Q: The target is the nitrogenase-stabilizing/protective protein NifW.

Target sequence: MVGTLSEFQKLTDAEQYFDFFDLAYDPQVVNINRLHILKKFSQSLEEIDTKFVEAAEEQKLSFYREALENSYATLQTSNAIEQKLFKVFHQKPQNIVMLSDIGTDEEDE

Starting minibinder: SPELDGLSIEELLRKLKEAYDNYPEESEEYIDEIIDRLDEKVNNGEKFTKENYYNYMFYADLFYGAVIRRLARKAQ

In silico complex, binder last:
Amino acid sequence: MVGTLSEFQKLTDAEQYFDFFDLAYDPQVVNINRLHILKKFSQSLEEIDTKFVEAAEEQKLSFYREALENSYATLQTSNAIEQKLFKVFHQKPQNIVMLSDIGTDEEDE
Amino acid sequence: SPELDGLSIEELLRKLKEAYDNYPEESEEYIDEIIDRLDEKVNNGEKFTKENYYNYMFYADLFYGAVIRRLARKAQ
Repeated sequence: MVGTLSEFQKLTDAEQYFDFFDLAYDPQVVNINRLHILKKFSQSLEEIDTKFVEAAEEQKLSFYREALENSYATLQTSNAIEQKLFKVFHQKPQNIVMLSDIGTDEEDE
Repeated sequence: SPELDGLSIEELLRKLKEAYDNYPEESEEYIDEIIDRLDEKVNNGEKFTKENYYNYMFYADLFYGAVIRRLARKAQ
């Protein structure tokens, strides 16, 4: 048994979701693709909740686990977006990014 | 939404921060649309500064975490 929906809804980041479902992952892959993994996962959860409204808690969590696993696997094999983002992430930032500075544009070359 | 289509990356990030700061639960669909527009710009190869991309990721992570928590609560 993978736990409860009450425990699941306390989780706060991608790594915690993988840990909750005991799914193996490469931390760098998750870090680079975090947004797309979470977006795909949330879309899948909405579909599951809509289609299987009457499923037992354990069955819904099993579908959630599969959805997360598939979201991760899909991004490993289809990585065009990852390549664009890889350039941004693998330039070592010289400064920690502050969220209060939205709208500042730094030239890349 | 048509009013978001013509906005620059910087304008969209400003709206994203403002929408999130002003009660994301009340703006949930609007925030998701702003994130979708930013995703389109990434997919189209538009240039992001490191700072703009980190801000985009930070708010997108916070938003999808809230969406996921809400969906799990409803599934109970």

A: All structures here are computed, so every effect on binding is a prediction, not a measurement.

Q: Binder N43, in helix 2, grazes target K84. Does N43→F make a better or a worse binder?

A: A better one, as predicted, and it becomes the current lead. The pose shifts and the ring rests against K84, probably covering the lysine's hydrocarbon stem better than a short amide can.

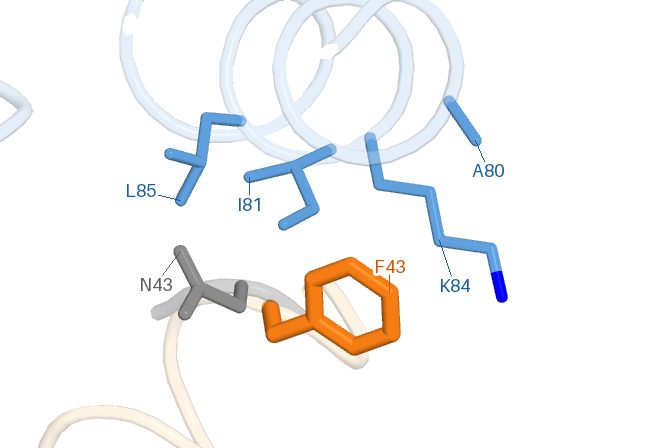
N43→F, with the old side chain gray, the new one orange, and target A80, I81, K84 and L85 blue. Here and below, any dashes link polar atoms that lie close in one sampled model; a bond that most other predictions lack is treated as absent in the text.

Q: Binder Y64, in helix 3, lies against target L38 and K39. True or false: Y64→D changes binding very little.

A: False; predicted binding deteriorates sharply, and no reliable pose emerges. Aspartate presumably cannot replace the ring's broad contact, even with a lysine nearby.

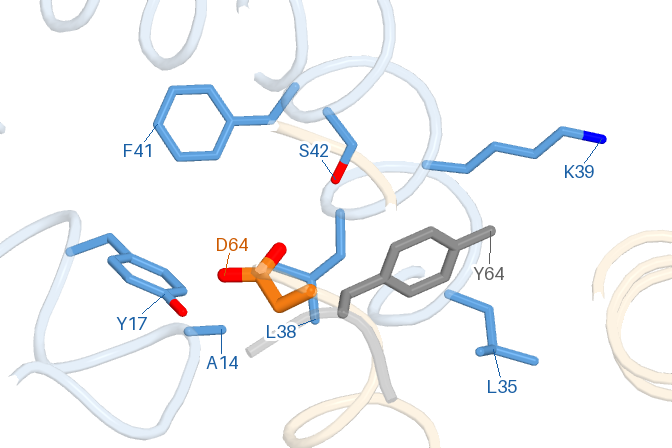
Y64→D, overlaid on the earlier pose, near target L35, L38 and K39.

Q: The binder's own L38, in helix 2, touches target L35. Is L38→E tolerated without loss of affinity?

A: No, much of the predicted affinity is lost, and the binder's placement becomes uncertain. Burying a charge against leucine is probably costly.

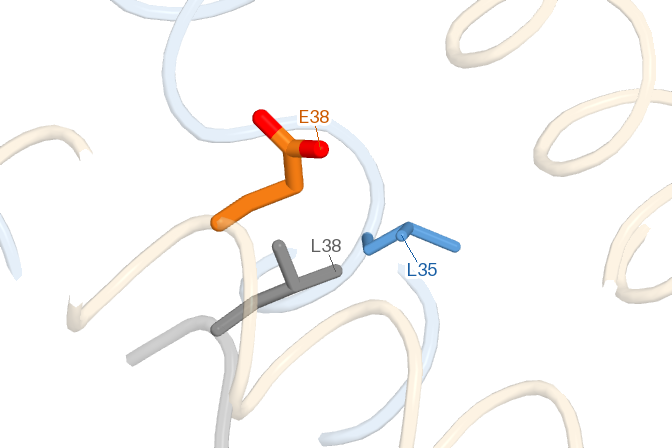
Binder L38→E beside target L35.

Q: Binder G65, in helix 3, just reaches target Y17. Would G65→L strengthen the grip?

A: Yes, modelled binding strengthens, and the mutation is kept. In a shifted pose, leucine meets target T12, D13, Y17 and L38, apparently filling space that glycine leaves empty. Binder M57 loses its contact with target R34, and binder Q76 its hydrogen bond to target S6.

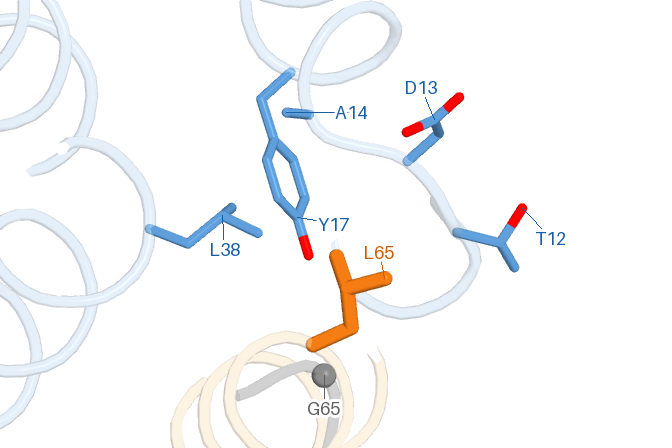
G65→L among target T12, D13, Y17 and L38.

Q: Binder K50, in helix 3, brushes target M98. Is the K50→G variant a better or a worse binder?

A: It is predicted to be worse. The pose moves, and glycine makes no lasting target contact. So small a lost contact explains little, though glycine may loosen the helix.

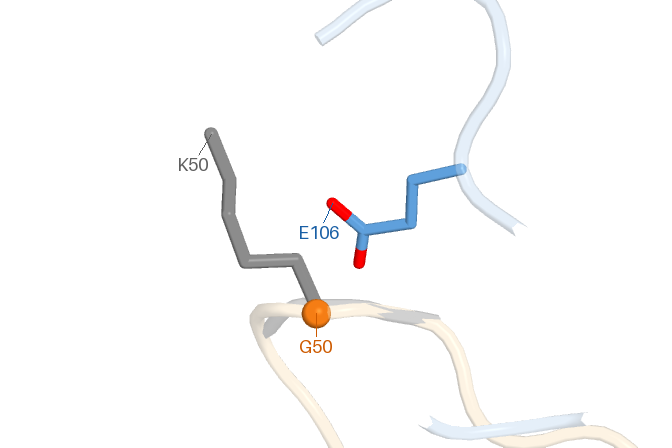
K50→G, shown with target E106.

Q: Binder L71, in helix 3, sits against target L45 and E46. True or false: compared with the current lead, L71→E hardly changes binding.

A: False; computed binding falls steeply. Glutamate still touches both in a shifted pose, but lies near target E46 and D49, whose negative charges likely repel it.

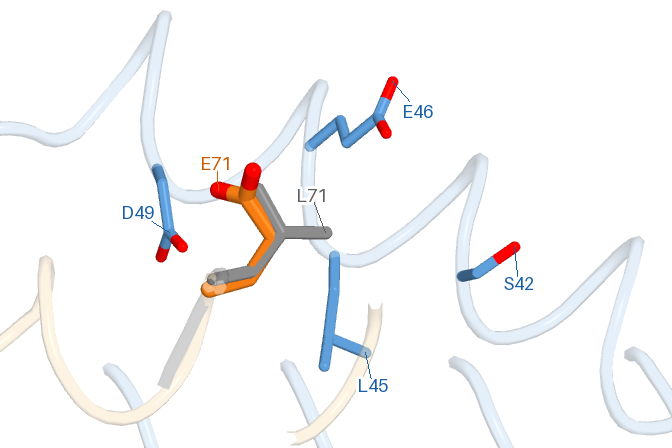
L71→E near target L45, E46 and D49.

Q: In helix 3, binder K50 skims target M98, while binder L62 has no stable target contact. Are K50→D and L62→R tolerated together?

A: Yes, predicted affinity even improves, so both join the current lead. Aspartate only grazes target M98 and L99, and arginine finds no consistent partner. The contacts don't explain the gain, and neither mutation can be credited alone.

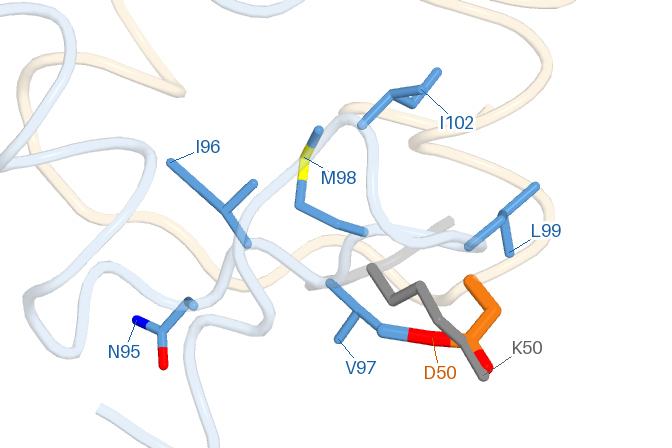
K50→D near target M98 and L99.

Q: Binder D61, in helix 3, lightly touches target R34, L35 and L38, and binder L65 covers target T12, D13, Y17 and L38. Would D61→V with L65→G strengthen the grip?

A: No, the modelled grip weakens. The pose shifts, and valine settles against target R34 and L38, but glycine keeps only a faint contact with Y17. Given leucine's earlier benefit, its removal is the likely cause, although valine's effect isn't isolated.

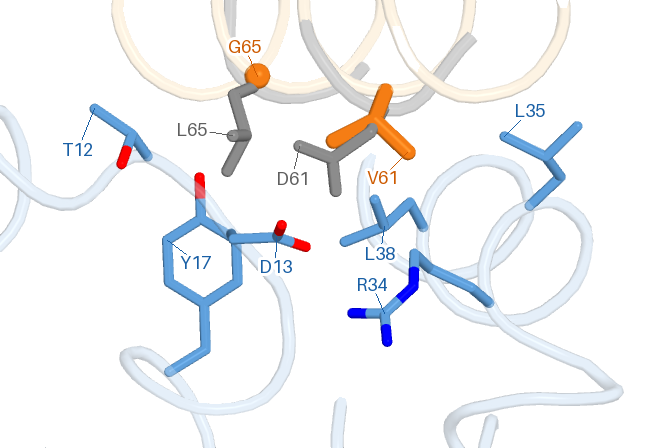
D61→V and L65→G with target Y17, R34 and L38.

Q: Binder Y54, in helix 3, now has no regular target contact, and binder D61 still skims target R34, L35 and L38. Do Y54→W and D61→I give a better or a worse binder?

A: A far worse one is predicted, with no dependable pose. Either tryptophan's bulk or isoleucine's branching might fit poorly, but there are no contacts to settle which.

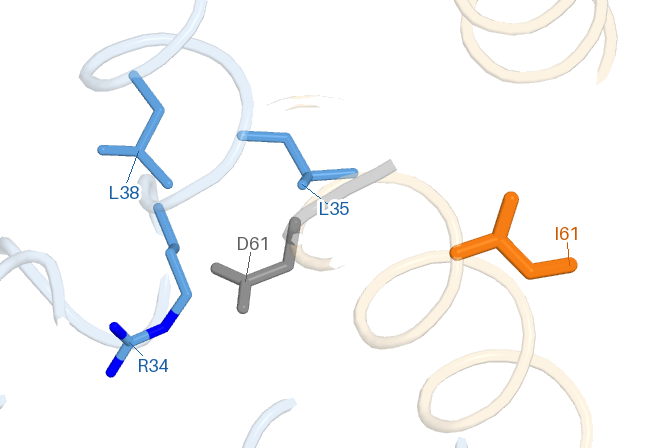
D61→I, overlaid on the earlier pose, near target R34, L35 and L38.

Q: In helix 3, binder D50 grazes target M98 and L99, and binder M57 rests on target L35. True or false: D50→L with M57→Y makes little difference.

A: False; expected binding deteriorates greatly. Leucine reaches target I96, while tyrosine contacts target R34, L35 and F89 and hydrogen-bonds to the backbone of I32. These added contacts don't explain the loss, though the accompanying pose shift may worsen the overall fit.

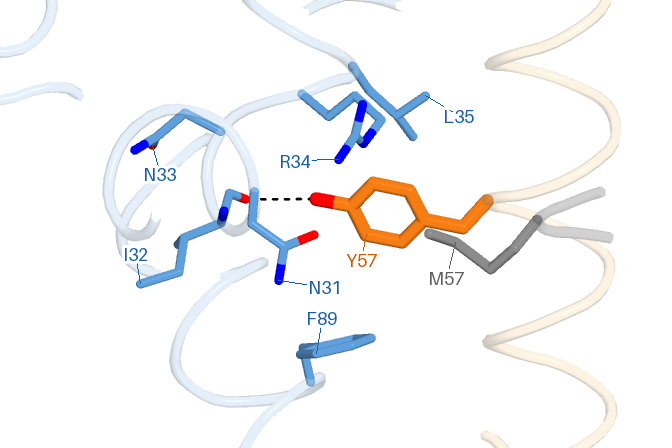
M57→Y among target I32, R34, L35 and F89.

Q: Binder A60, in helix 3, presses on target L35, while binder D61 lightly meets target R34, L35 and L38. Are A60→G and D61→S tolerated without loss of affinity?

A: Yes, computed affinity even rises, and both are carried forward. Glycine only brushes target L35, while serine hydrogen-bonds to that residue's backbone and lies against R34. As the pose shifts, binder D39 and Y56 gain hydrogen bonds to target H36, and binder Y64 reaches target L35. Binder R69 loses contact with target Q9, and binder A75 loses its backbone hydrogen bond to target K60. The smaller pair may let the helix seat more closely.

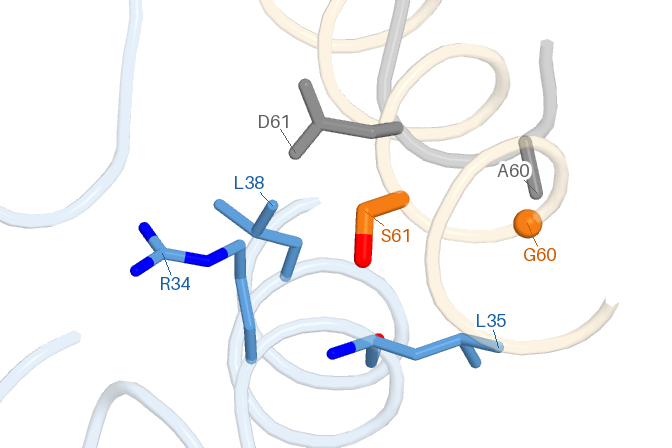
A60→G and D61→S beside target R34, L35 and L38.

Q: Binder S61 now engages target R34 and L35, and binder L65 covers target T12, D13, Y17 and L38. Would S61→F with L65→K tighten the grip?

A: No, the predicted grip loosens. Phenylalanine touches target D13, R34 and L38 but cannot make serine's hydrogen bond. Lysine contacts only target T12, bonding to its backbone. Binder A75 regains its bond to target K60, while binder R69 loses one to the backbone of target L11. Losing serine's bond, leucine's packing or both may be responsible.

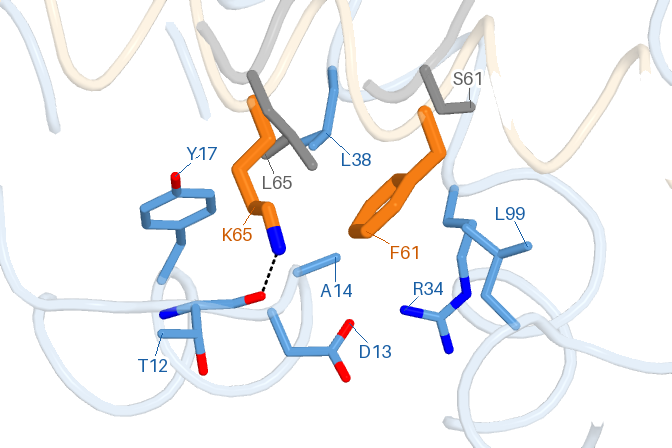
S61→F and L65→K near target T12, D13, R34 and L38.

Q: Binder I68, in helix 3, nestles among target F8, Y17, L38, F41, S42 and L45. Does I68→M make the binder better or worse?

A: Much worse in the prediction, with no convincing placement. Methionine is also hydrophobic, so its longer, unbranched shape probably suits this pocket poorly.

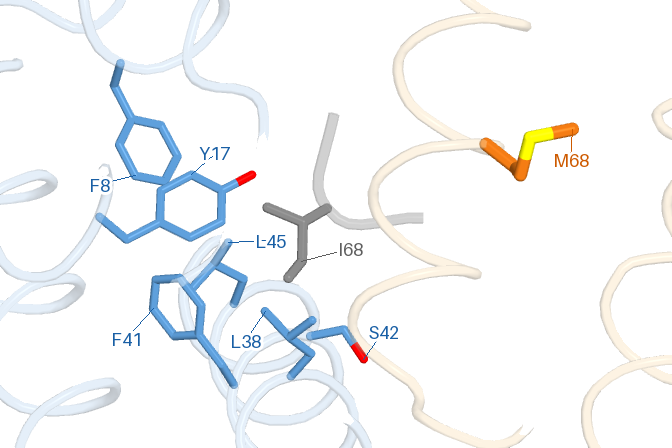
I68→M, overlaid on the earlier pose, among target F8, Y17, F41 and L45.

Q: Binder I68 fills that pocket, while binder F48, in a loop, makes no sustained target contact. True or false: F48→V with I68→V changes binding very little.

A: True, as modelled, and the current lead stays. Binder V48 remains off the interface, and V68 keeps target Y17, F41, S42 and L45 but loses F8 and L38. Elsewhere, binder S61 trades its hydrogen bond to target L35 for packing, binder L71 gains target S42, and binder Q76 loses target L5. Valine's similar branching may preserve enough of the fit.

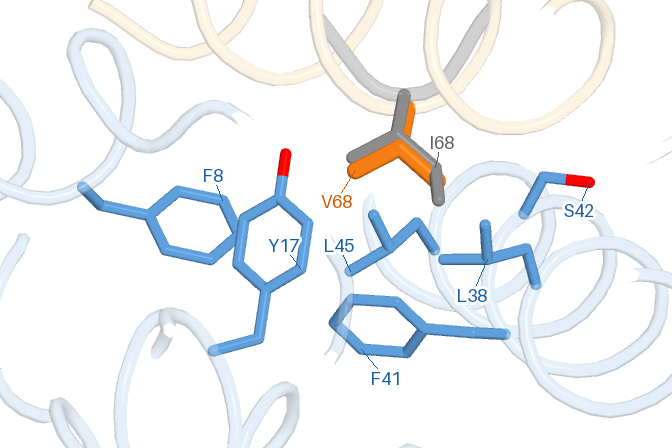
I68→V among target F8, Y17, L38, F41, S42 and L45.

Q: In helix 3, binder Y56 touches target L35 and hydrogen-bonds to H36, while binder Y64 spans target L35, L38 and K39. Are Y56→Q and Y64→R tolerated?

A: No, predicted affinity drops heavily, and no trustworthy pose remains. Removing both rings likely strips away important packing, and arginine may also repel target K39.

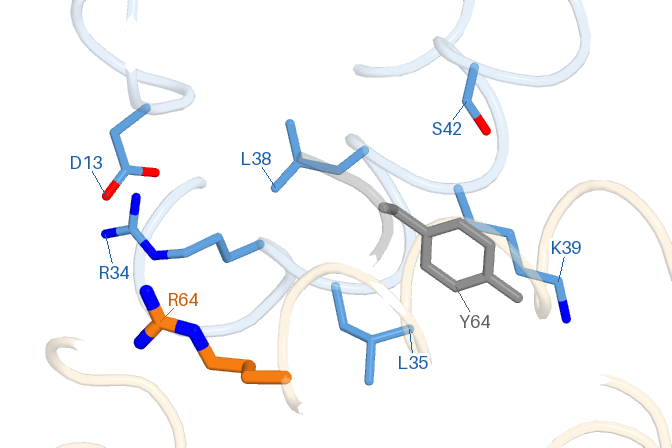
Y64→R, overlaid on the earlier pose, near target L35, L38 and K39.

Q: Binder V42, in helix 2, now lacks a stable target contact, and binder G60 just reaches target L35. Would V42→I with G60→A strengthen the grip?

A: No, computed binding weakens. Isoleucine finds no steady partner. Alanine rests on target L35, but binder Y56 and S61 lose their hydrogen bonds to the target, and binder V67 leaves target S42. The restored methyl may hold the helix away, though its effect isn't isolated.

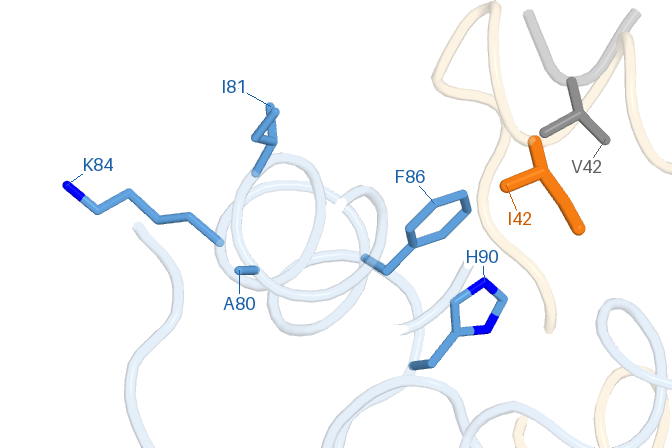
V42→I, shown with target I81, K84 and F86.

Q: Which design comes out best?

A: The one carrying N43→F, K50→D, A60→G, D61→S, L62→R and G65→L. It is predicted to bind far better than the starting design, with a confidently modelled interface.

Final sequence: SPELDGLSIEELLRKLKEAYDNYPEESEEYIDEIIDRLDEKVFNGEKFTDENYYNYMFYGSRFYLAVIRRLARKAQ

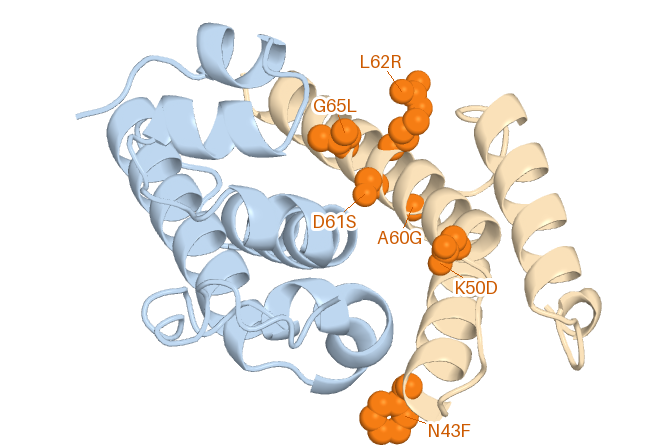
The final complex, with the target pale blue, the binder pale orange, and side chains that differ from the start as orange spheres.

Q: What does this target want from a binder?

A: The predictions favor a largely hydrophobic face on binder helix 3. At binder position 68, branched isoleucine, or apparently valine, suits the pocket around target Y17, F41 and L45. Leucine is favored at 65, beside target Y17 and L38, and at 71, beside target L45 and E46. Binder tyrosines 56 and 64 cover target L35 and its neighbors, and the small pair of glycine 60 and serine 61 is favored between them.

On helix 2, binder D36 and D39 form salt bridges with target K39, and the predictions favor leucine at 38 and phenylalanine at 43.

They disfavor acidic side chains at binder positions 38, 64 and 71, methionine at 68 and glycine at 50. Variants with a hydrophobic residue at 61 also fare worse, though always alongside a second mutation. Added contacts alone do not guarantee stronger predicted binding.